# Shaping a nanobody against YybR

A lysine, with its long hydrocarbon stem and positively charged tip, stands out among the mostly nonpolar residues of a largely helical patch on YybR, a putative bacterial HTH-type transcriptional regulator. The binder for this site is a 124-residue nanobody.

Target sequence: MRIKRLDGKSGCAVEITLSVIGGLWKPLILFHLLHGKKRFMELTRLMPNTTQRMLTLQLRELEADGVIERHMFPQVPPKVEYTLTPLGKSLAPVLISLRDWGQSYRERELSNQQSEVIDA

Starting nanobody: QVQLVESGGGLVQAGGSLRLSCAASRRDDDIFVTAWFRQAPGKEREFVAKIWIGGSTITYGDSVKGRFTISRDNAEYLVYLQMDSLKPEDTAVYYCAAAGPFVRDNGPESFDYWGQGTQVTVSS

Co-folded model of the target and the binder:
């Protein structure tokens, strides 16, 4: 069950942000869409560790929250593309900060593991 | 390709106000950030302000903070720079610039699209 709180009564608006983009898959989807529009199968290839069923659920929730758009072109075969809405694009600084922090954290952790191996 | 066009420049007395506008020729899905830069004669381009699409994240250069306001309209094609309490040292050519989502800093090399510039002259 997805819990979405908009009132911020926990004392921090971070809860509101996580209600929209929380979890492992939603930030990854959104980050890939910073690079441009994507078809469903492009996202599956970019995200091999999730299932197509899970990806579909995540995309539906992001669309319902107004951060992505789904565009269906009635051709043969049908073309479906996902893009960021203006609201979704406004998340770019947040998503990039998440990536930058994660890169820094990984570098720190790899350096610590390298030091532990050398000292042992 | 998107073209950026500045307007609203001119001559104004110290203490006065001007509003600059930056228009994109069309909406561009690659544009996430719009900024103003300025260049006085003999000086390097100086960062003035930037605004992310959606309008929630704004950054100002130290020399204009509190006097200038960057904003965008509902169409997302227009970005404004409201310049209040103008000083002679604000005299410069003002440039509109734009970038994708991966802008790293406030340097001019981080921005991909540039307008032709509009002259602002502040007389004492």
């Amino acid at each position: 069950m997805r819990i979405k709180r908009l009132d911020g009564k926990s004392g921090c608006a971070v809860e509101i942000t996580l209600s929209v983009i929380g979890g492992l898959w939603k930030p990854l989807i959104l980050f890939h869409l910073l690079h441009g529009k994507k078809r469903f199968m492009e996202l599956t290839r970019l995200m091999p560790n999730t299932t197509q069923r899970m990806l579909t659920l995540q995309l539906r929730e992001l669309e319902a929250d107004g951060v992505i758009e789904r565009h269906m072109f009635p051709q043969v075969p049908p073309k479906v593309e996902y893009t960021l809405t203006p609201l979704g694009k406004s998340l770019a600084p947040v998503l990039i900060s998440l990536r930058d922090w994660g890169q820094s954290y990984r570098e720190r952790e790899l350096s610590n593991q390298q030091s532990e191996v050398i000292d042992a | 390709q998107v073209q950026l066009v500045e307007s609203g420049g001119g001559l104004v007395q110290a203490g006065g106000s001007l509003r600059l506008s930056c228009a994109a020729s069309r909406r561009d899905d690659d544009i996430f950030v719009t900024a103003w830069f300025r260049q006085a004669p003999g000086k390097e381009r100086e960062f003035v302000a930037k605004i992310w699409i959606g309008g929630s994240t704004i950054t100002y250069g130290d020399s204009v903070k509190g006097r200038f306001t960057i904003s965008r309209d509902n169409a997302e094609y227009l970005v404004y720079l409201q310049m209040d309490s103008l000083k002679p040292e604000d005299t410069a050519v003002y440039y509109c610039a734009a970038a994708g989502p991966f802008v790293r800093d406030n340097g001019p090399e981080s921005f991909d699209y540039w307008g032709q510039g509009t002259q602002v002259t502040v007389s004492s």

All structures and binding outcomes here are predictions, with no experimental measurement behind them. Residues are numbered sequentially along each chain, not by an antibody scheme. Every mutation is in the nanobody, and each trial is made from and compared with the reference, the best design so far.

## Trial 1

Problem: What do D29F and F32D, both in CDR1, do to the starting design?

Solution: Computed binding goes down sharply, and no reliable pose emerges. In the reference, binder Asp29 forms a salt bridge with target Lys89, while binder Phe32 rests against target Leu34, Leu84, Lys89 and Ala92. Burying a carboxylate in that greasy patch is probably costly, though either mutation could be responsible.

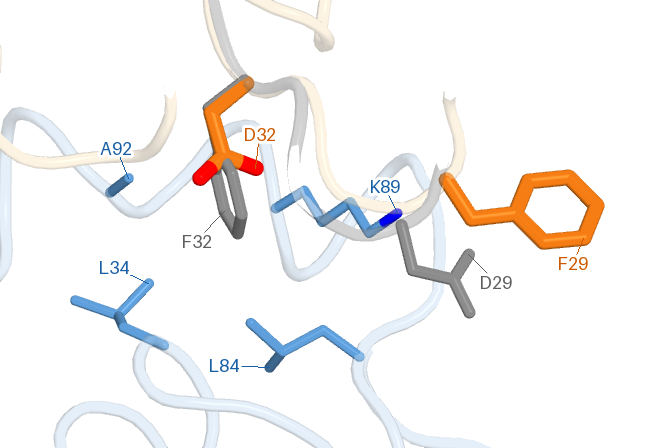
F32D and D29F laid onto the reference pose near target Leu34, Leu84, Lys89 and Ala92, with old side chains gray, new ones orange and target residues blue. In every panel, a dashed line is a polar contact in that particular model; the text goes by what most predictions agree on, which may be fewer bonds.

## Trial 2

Problem: How does the design fare with D28N in CDR1 and G54I in CDR2?

Solution: It fares badly, with computed binding far down. Binder Asp28 and Gly54 only graze target Lys89 and Ser90, respectively, yet the variant has no dependable placement. Isoleucine may crowd a turn that needs glycine, or the lost charge may matter.

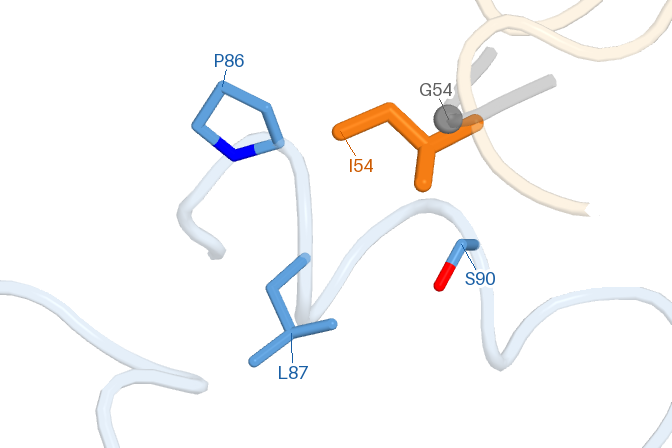
G54I beside target Pro86, Leu87 and Ser90.

## Trial 3

Problem: What follows from P101R and F102G in CDR3?

Solution: Computed binding goes down steeply. Binder Pro101 lies against target Leu34, and binder Phe102 against target Phe31, Leu34, His35 and Ile96. Removing both rings sacrifices nonpolar surface and likely loosens the loop, which could explain why the pose becomes uncertain.

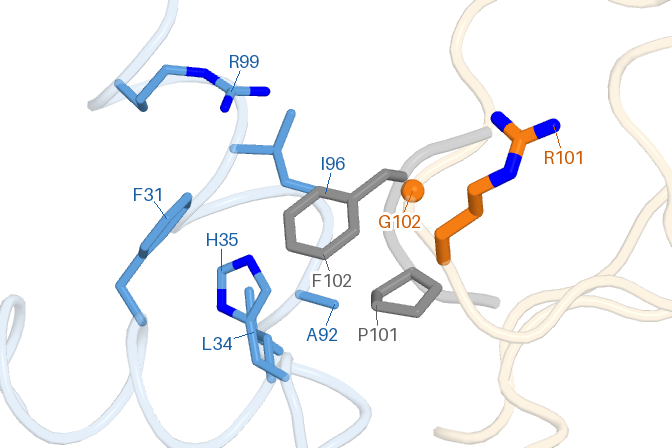
F102G and P101R overlaid on the reference pose near target Phe31, Leu34, His35 and Ile96.

## Trial 4

Problem: What is the effect of R27Y in CDR1 with R104D in CDR3?

Solution: Computed binding stays about level, so the reference stands. Binder Arg27 and Arg104 sit near like charges, target Lys89 and Arg99 respectively, and neither replacement makes a steady contact. Binder Ile53 gains packing on target Pro86, but the Asp29 salt bridge disappears, perhaps offsetting any relief from repulsion.

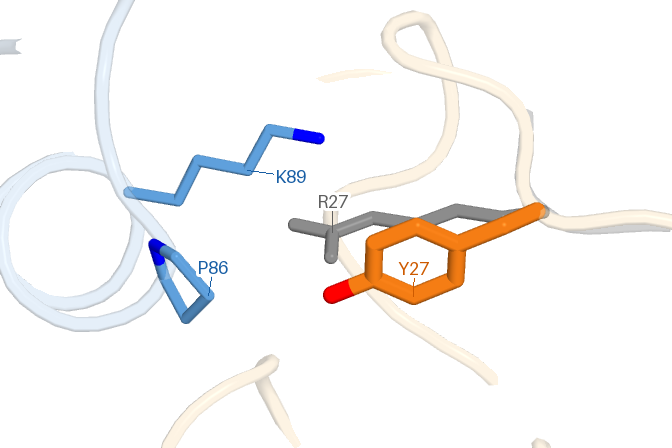
R27Y with target Pro86 and Lys89.

## Trial 5

Problem: What happens with D29W in CDR1 and P101M in CDR3?

Solution: Computed binding goes a long way down, leaving no trustworthy pose. Tryptophan cannot form a salt bridge with target Lys89. Methionine could still cover target Leu34, but it lacks proline's grip on the backbone, so loop shape may also suffer.

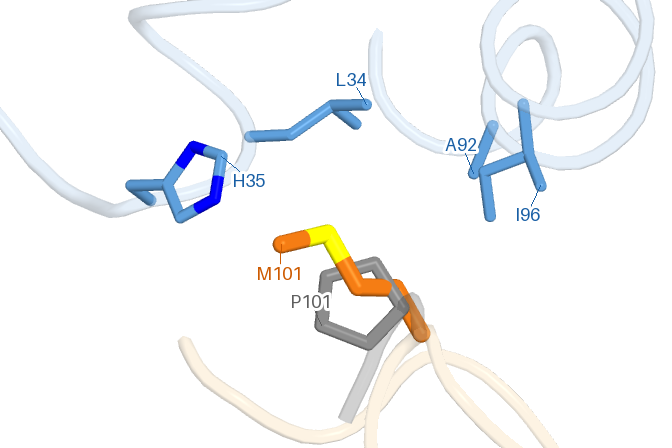
P101M near target Leu34, His35, Ala92 and Ile96.

## Trial 6

Problem: Where do S56T in CDR2 and F102Y in CDR3 leave the design?

Solution: Computed binding holds roughly steady, and neither mutation is kept. Binder position 56 makes no lasting contact either way. Binder Tyr102 hydrogen-bonds to target His35 and packs on His35 and Ile96, but gives up target Phe31 and Leu34, apparently an even trade. The Asp29 salt bridge and Arg27's unfavorable approach to target Lys89 also vanish.

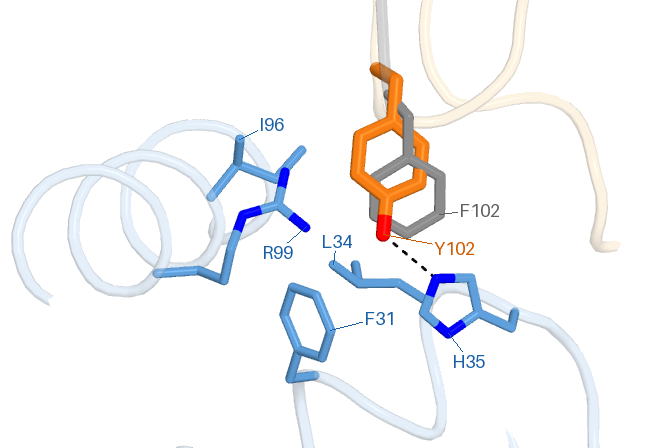
F102Y among target Phe31, Leu34, His35 and Ile96.

## Trial 7

Problem: How do R27E and D29G in CDR1 affect the model?

Solution: There is little change in computed binding, and the reference stays. Binder Glu27 removes a like charge near target Lys89 without pairing with it, and binder Gly29 merely brushes that lysine. The salt bridge seems dispensable, at least when the nearby repulsion goes too.

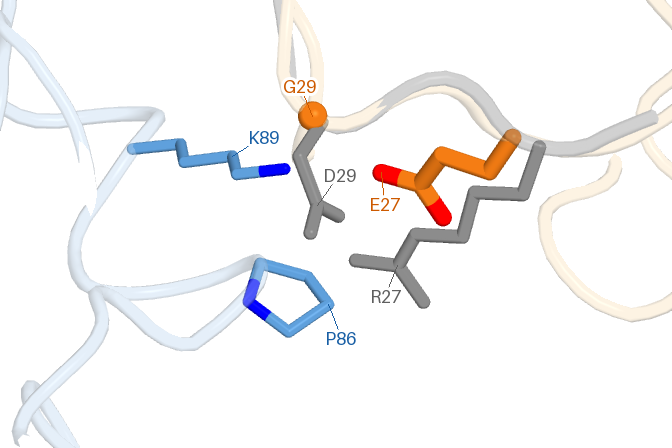
R27E and D29G with target Pro86 and Lys89.

## Trial 8

Problem: What comes of I53M in CDR2 with P101I in CDR3?

Solution: Computed binding goes down heavily, and the nanobody cannot be placed with confidence. Binder Ile53 leans on target Lys89 and binder Pro101 on target Leu34. Both replacements remain nonpolar, which suggests that shape matters at one or both positions.

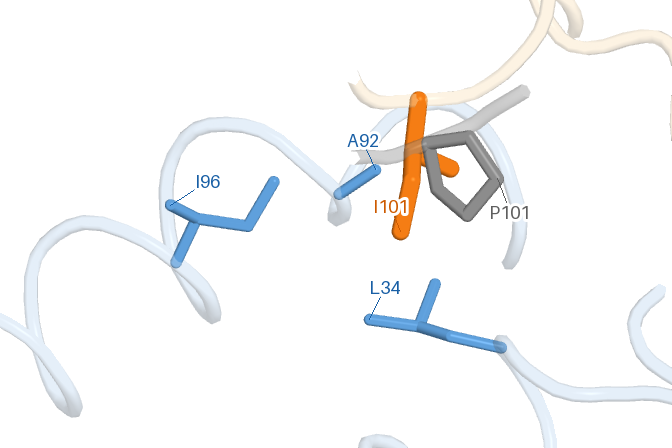
P101I near target Leu34, Ala92 and Ile96.

## Trial 9

Problem: What do I53A in CDR2 and V103L in CDR3 produce?

Solution: Computed binding goes up, and this variant becomes the reference. Binder Ala53 packs on target Pro86 as well as Lys89, while position 103 still has no steady contact. Binder Asp28 and Ile31 gain backbone hydrogen bonds to target Lys89; the Asp29 salt bridge goes, as does Arg104's closeness to target Arg99. The smaller alanine may let the loops settle closer, although Leu103 could contribute indirectly.

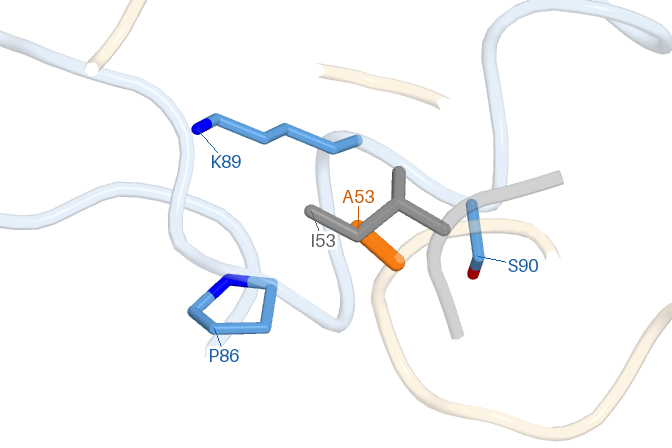
I53A beside target Pro86, Lys89 and Ser90.

## Trial 10

Problem: How does the new reference respond to W52Y and S56V in CDR2?

Solution: Up goes computed binding, and both mutations are carried forward. Binder Trp52 covers target Ala92 and Pro93, whereas Tyr52 covers Ser90 and Pro93. Binder Val56 lightly touches target Leu87 in addition to Ser90. Binder Thr57 gains a hydrogen bond to the backbone of target Ser90, while Asp28 loses its bond to target Lys89. Together the mutations seem to seat CDR2 better.

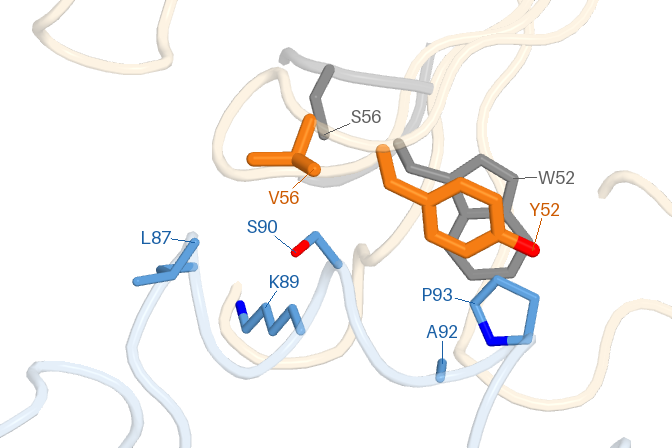
W52Y and S56V near target Leu87, Ser90, Ala92 and Pro93.

## Trial 11

Problem: What results from F32R in CDR1 and A53G in CDR2?

Solution: Computed binding goes far down, with no credible pose. Arginine brings positive charge to the nonpolar patch beside target Lys89, and glycine removes the methyl group resting on target Pro86 and Lys89. Either could undermine the fit.

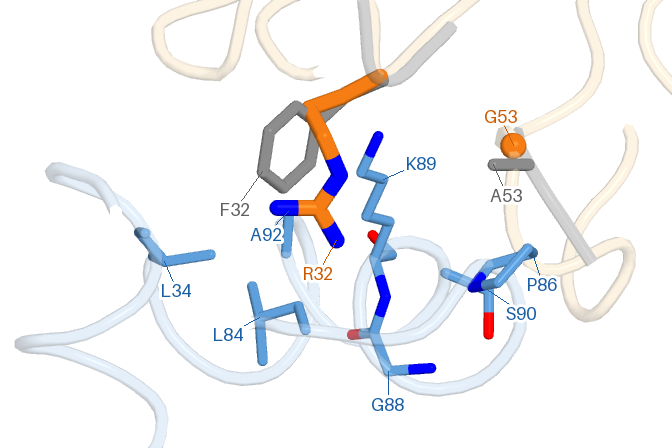
F32R and A53G laid onto the reference pose near target Leu34, Leu84, Pro86 and Lys89.

## Trial 12

Problem: What about G54S in CDR2 together with F102Y in CDR3?

Solution: Computed binding goes down markedly, and the pose is unresolved. Binder Gly54 skims target Pro86 and Leu87, where a side chain may not fit. Since Tyr102 is tolerated in trial 6, suspicion falls on the serine, but the reference has changed since then.

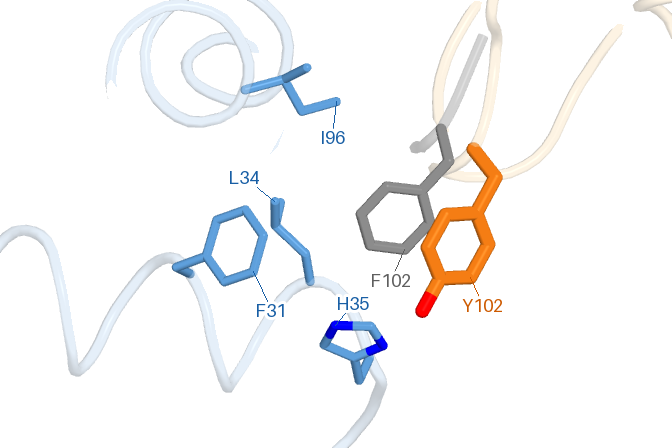
F102Y overlaid on the reference pose among target Phe31, Leu34, His35 and Ile96.

## Trial 13

Problem: How do Y52F in CDR2 and P101T in CDR3 play out?

Solution: They send computed binding sharply down, without a reliable pose. Phenylalanine keeps a ring that could cover target Ser90 and Pro93, while threonine removes the proline against target Leu34. The proline is the likelier cause, though the missing tyrosine hydroxyl cannot be excluded.

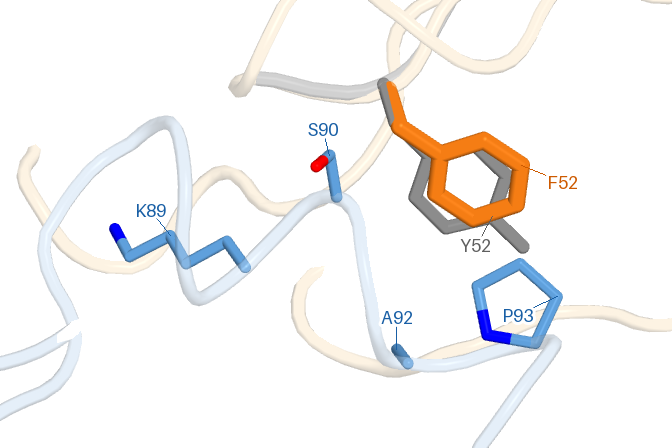
Y52F laid onto the reference pose near target Ser90 and Pro93.

## Trial 14

Problem: What do F32H in CDR1 and A53S in CDR2 bring?

Solution: Computed binding goes down by a wide margin, and placement becomes uncertain. Both mutations roughly preserve size but add polarity, histidine toward target Leu34 and Leu84, serine toward target Pro86. These surfaces probably offer little in return for stripping water from polar groups.

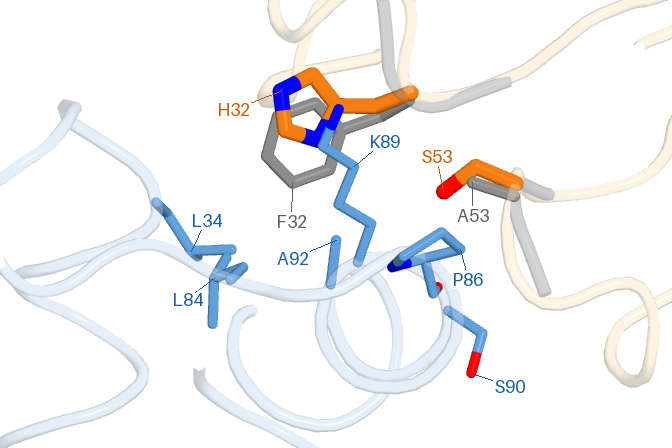
F32H and A53S overlaid on the reference pose near target Leu34, Leu84, Pro86 and Lys89.

## Trial 15

Problem: What happens with F32P in CDR1 and Y52R in CDR2?

Solution: Computed binding again goes steeply down, with no convincing pose. The aromatic rings covering target Leu34, Leu84 and Pro93 are gone. Proline may also distort CDR1, and arginine adds positive charge near target Lys89.

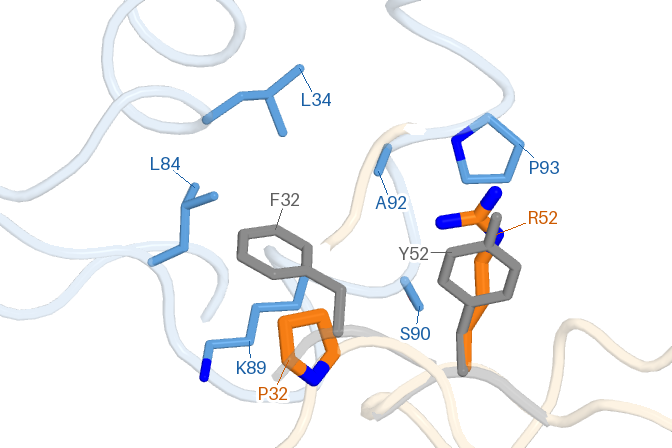
F32P and Y52R laid onto the reference pose near target Leu34, Leu84, Lys89 and Pro93.

## Trial 16

Problem: How does the design take T57S in CDR2 with P101I in CDR3?

Solution: Computed binding goes well down, and no pose is dependable. Serine retains a hydroxyl and could in principle preserve the hydrogen bond to target Ser90. P101I, shared with trial 8, is the stronger suspect, although it is never tested alone.

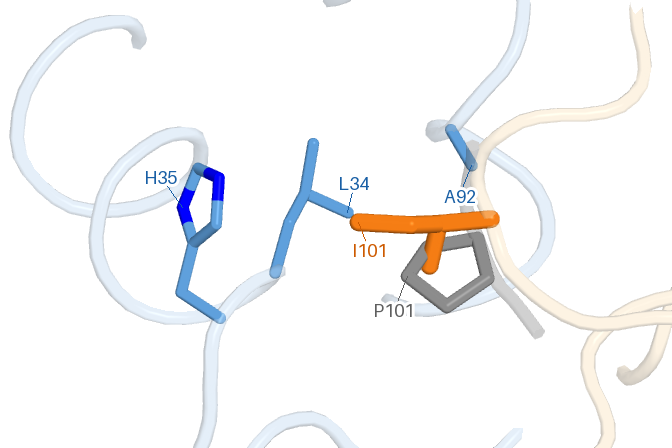
P101I near target Leu34, His35 and Ala92.

## Trial 17

Problem: What is the outcome of A53L in CDR2 and P101W in CDR3?

Solution: Computed binding goes down drastically, and the model finds no secure placement. Both mutations add bulk where compact side chains fit, against target Pro86 and Lys89 on one side and Leu34 on the other. Crowding or altered loop shape is plausible.

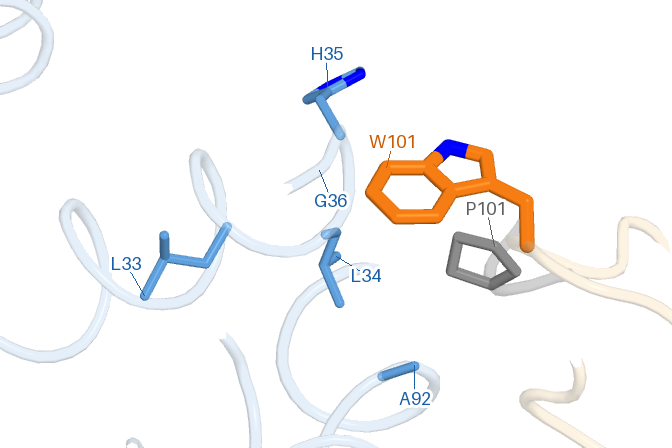
P101W overlaid on the reference pose near target Leu34, His35 and Ala92.

## Trial 18

Problem: What do D28E and I31L in CDR1 change?

Solution: Computed binding is essentially unmoved, so the reference remains. Binder Leu31 keeps the backbone hydrogen bond to target Lys89, and binder Glu28 gains one where Asp28 makes only a glancing contact. Backbone bonding may explain why these side chains can vary, but the added bond brings no evident gain.

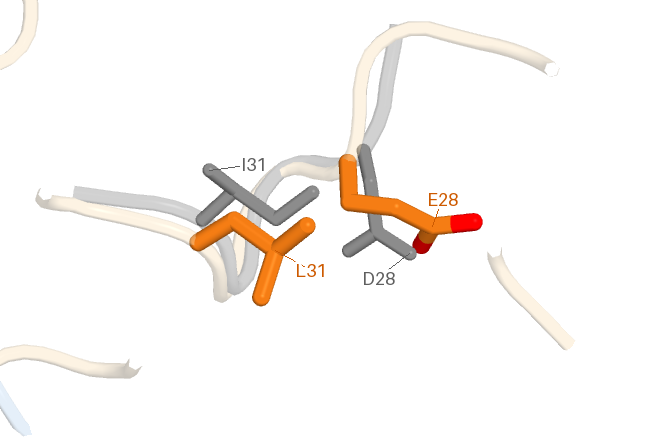
I31L and D28E, with no target residue close enough to be drawn.

## What YybR wants from a binder

The best design comes from trial 10 and carries W52Y, I53A, S56V and V103L. Its computed binding is far above that of the start, and its interface is predicted with moderate confidence.

Final nanobody: QVQLVESGGGLVQAGGSLRLSCAASRRDDDIFVTAWFRQAPGKEREFVAKIYAGGVTITYGDSVKGRFTISRDNAEYLVYLQMDSLKPEDTAVYYCAAAGPFLRDNGPESFDYWGQGTQVTVSS

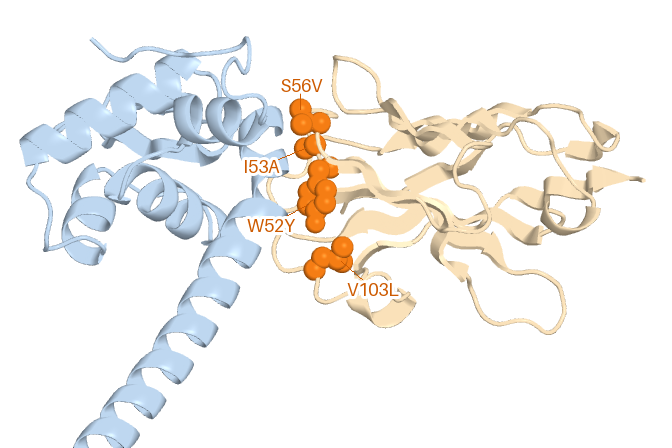
The whole final complex, with the target pale blue, the binder pale orange and side chains that differ from the start as orange spheres.

The predictions favor a nonpolar core around target Leu34, supplied by binder Phe32, Pro101 and Phe102. Phe32 also reaches target Leu84, Lys89 and Ala92, while Phe102 reaches target Phe31, His35 and Ile96. In CDR2 they favor Tyr52 over target Ser90 and Pro93, a small nonpolar Ala53 against target Pro86 and Lys89, and Thr57 bonding to the backbone of target Ser90. Framework Glu76 also packs on target Pro86.

Target Lys89 is held by packing and by backbone hydrogen bonds with binder Asp29 and Ile31, with no apparent need for a salt bridge. Adjusting charge at binder positions 27 and 104 yields no predicted gain.

The predictions argue against replacing binder Phe32, Gly54 or Pro101, removing the aromatic ring at 52 or 102, and putting bulk or polarity at 53. Because every trial pairs mutations, these preferences remain inferences.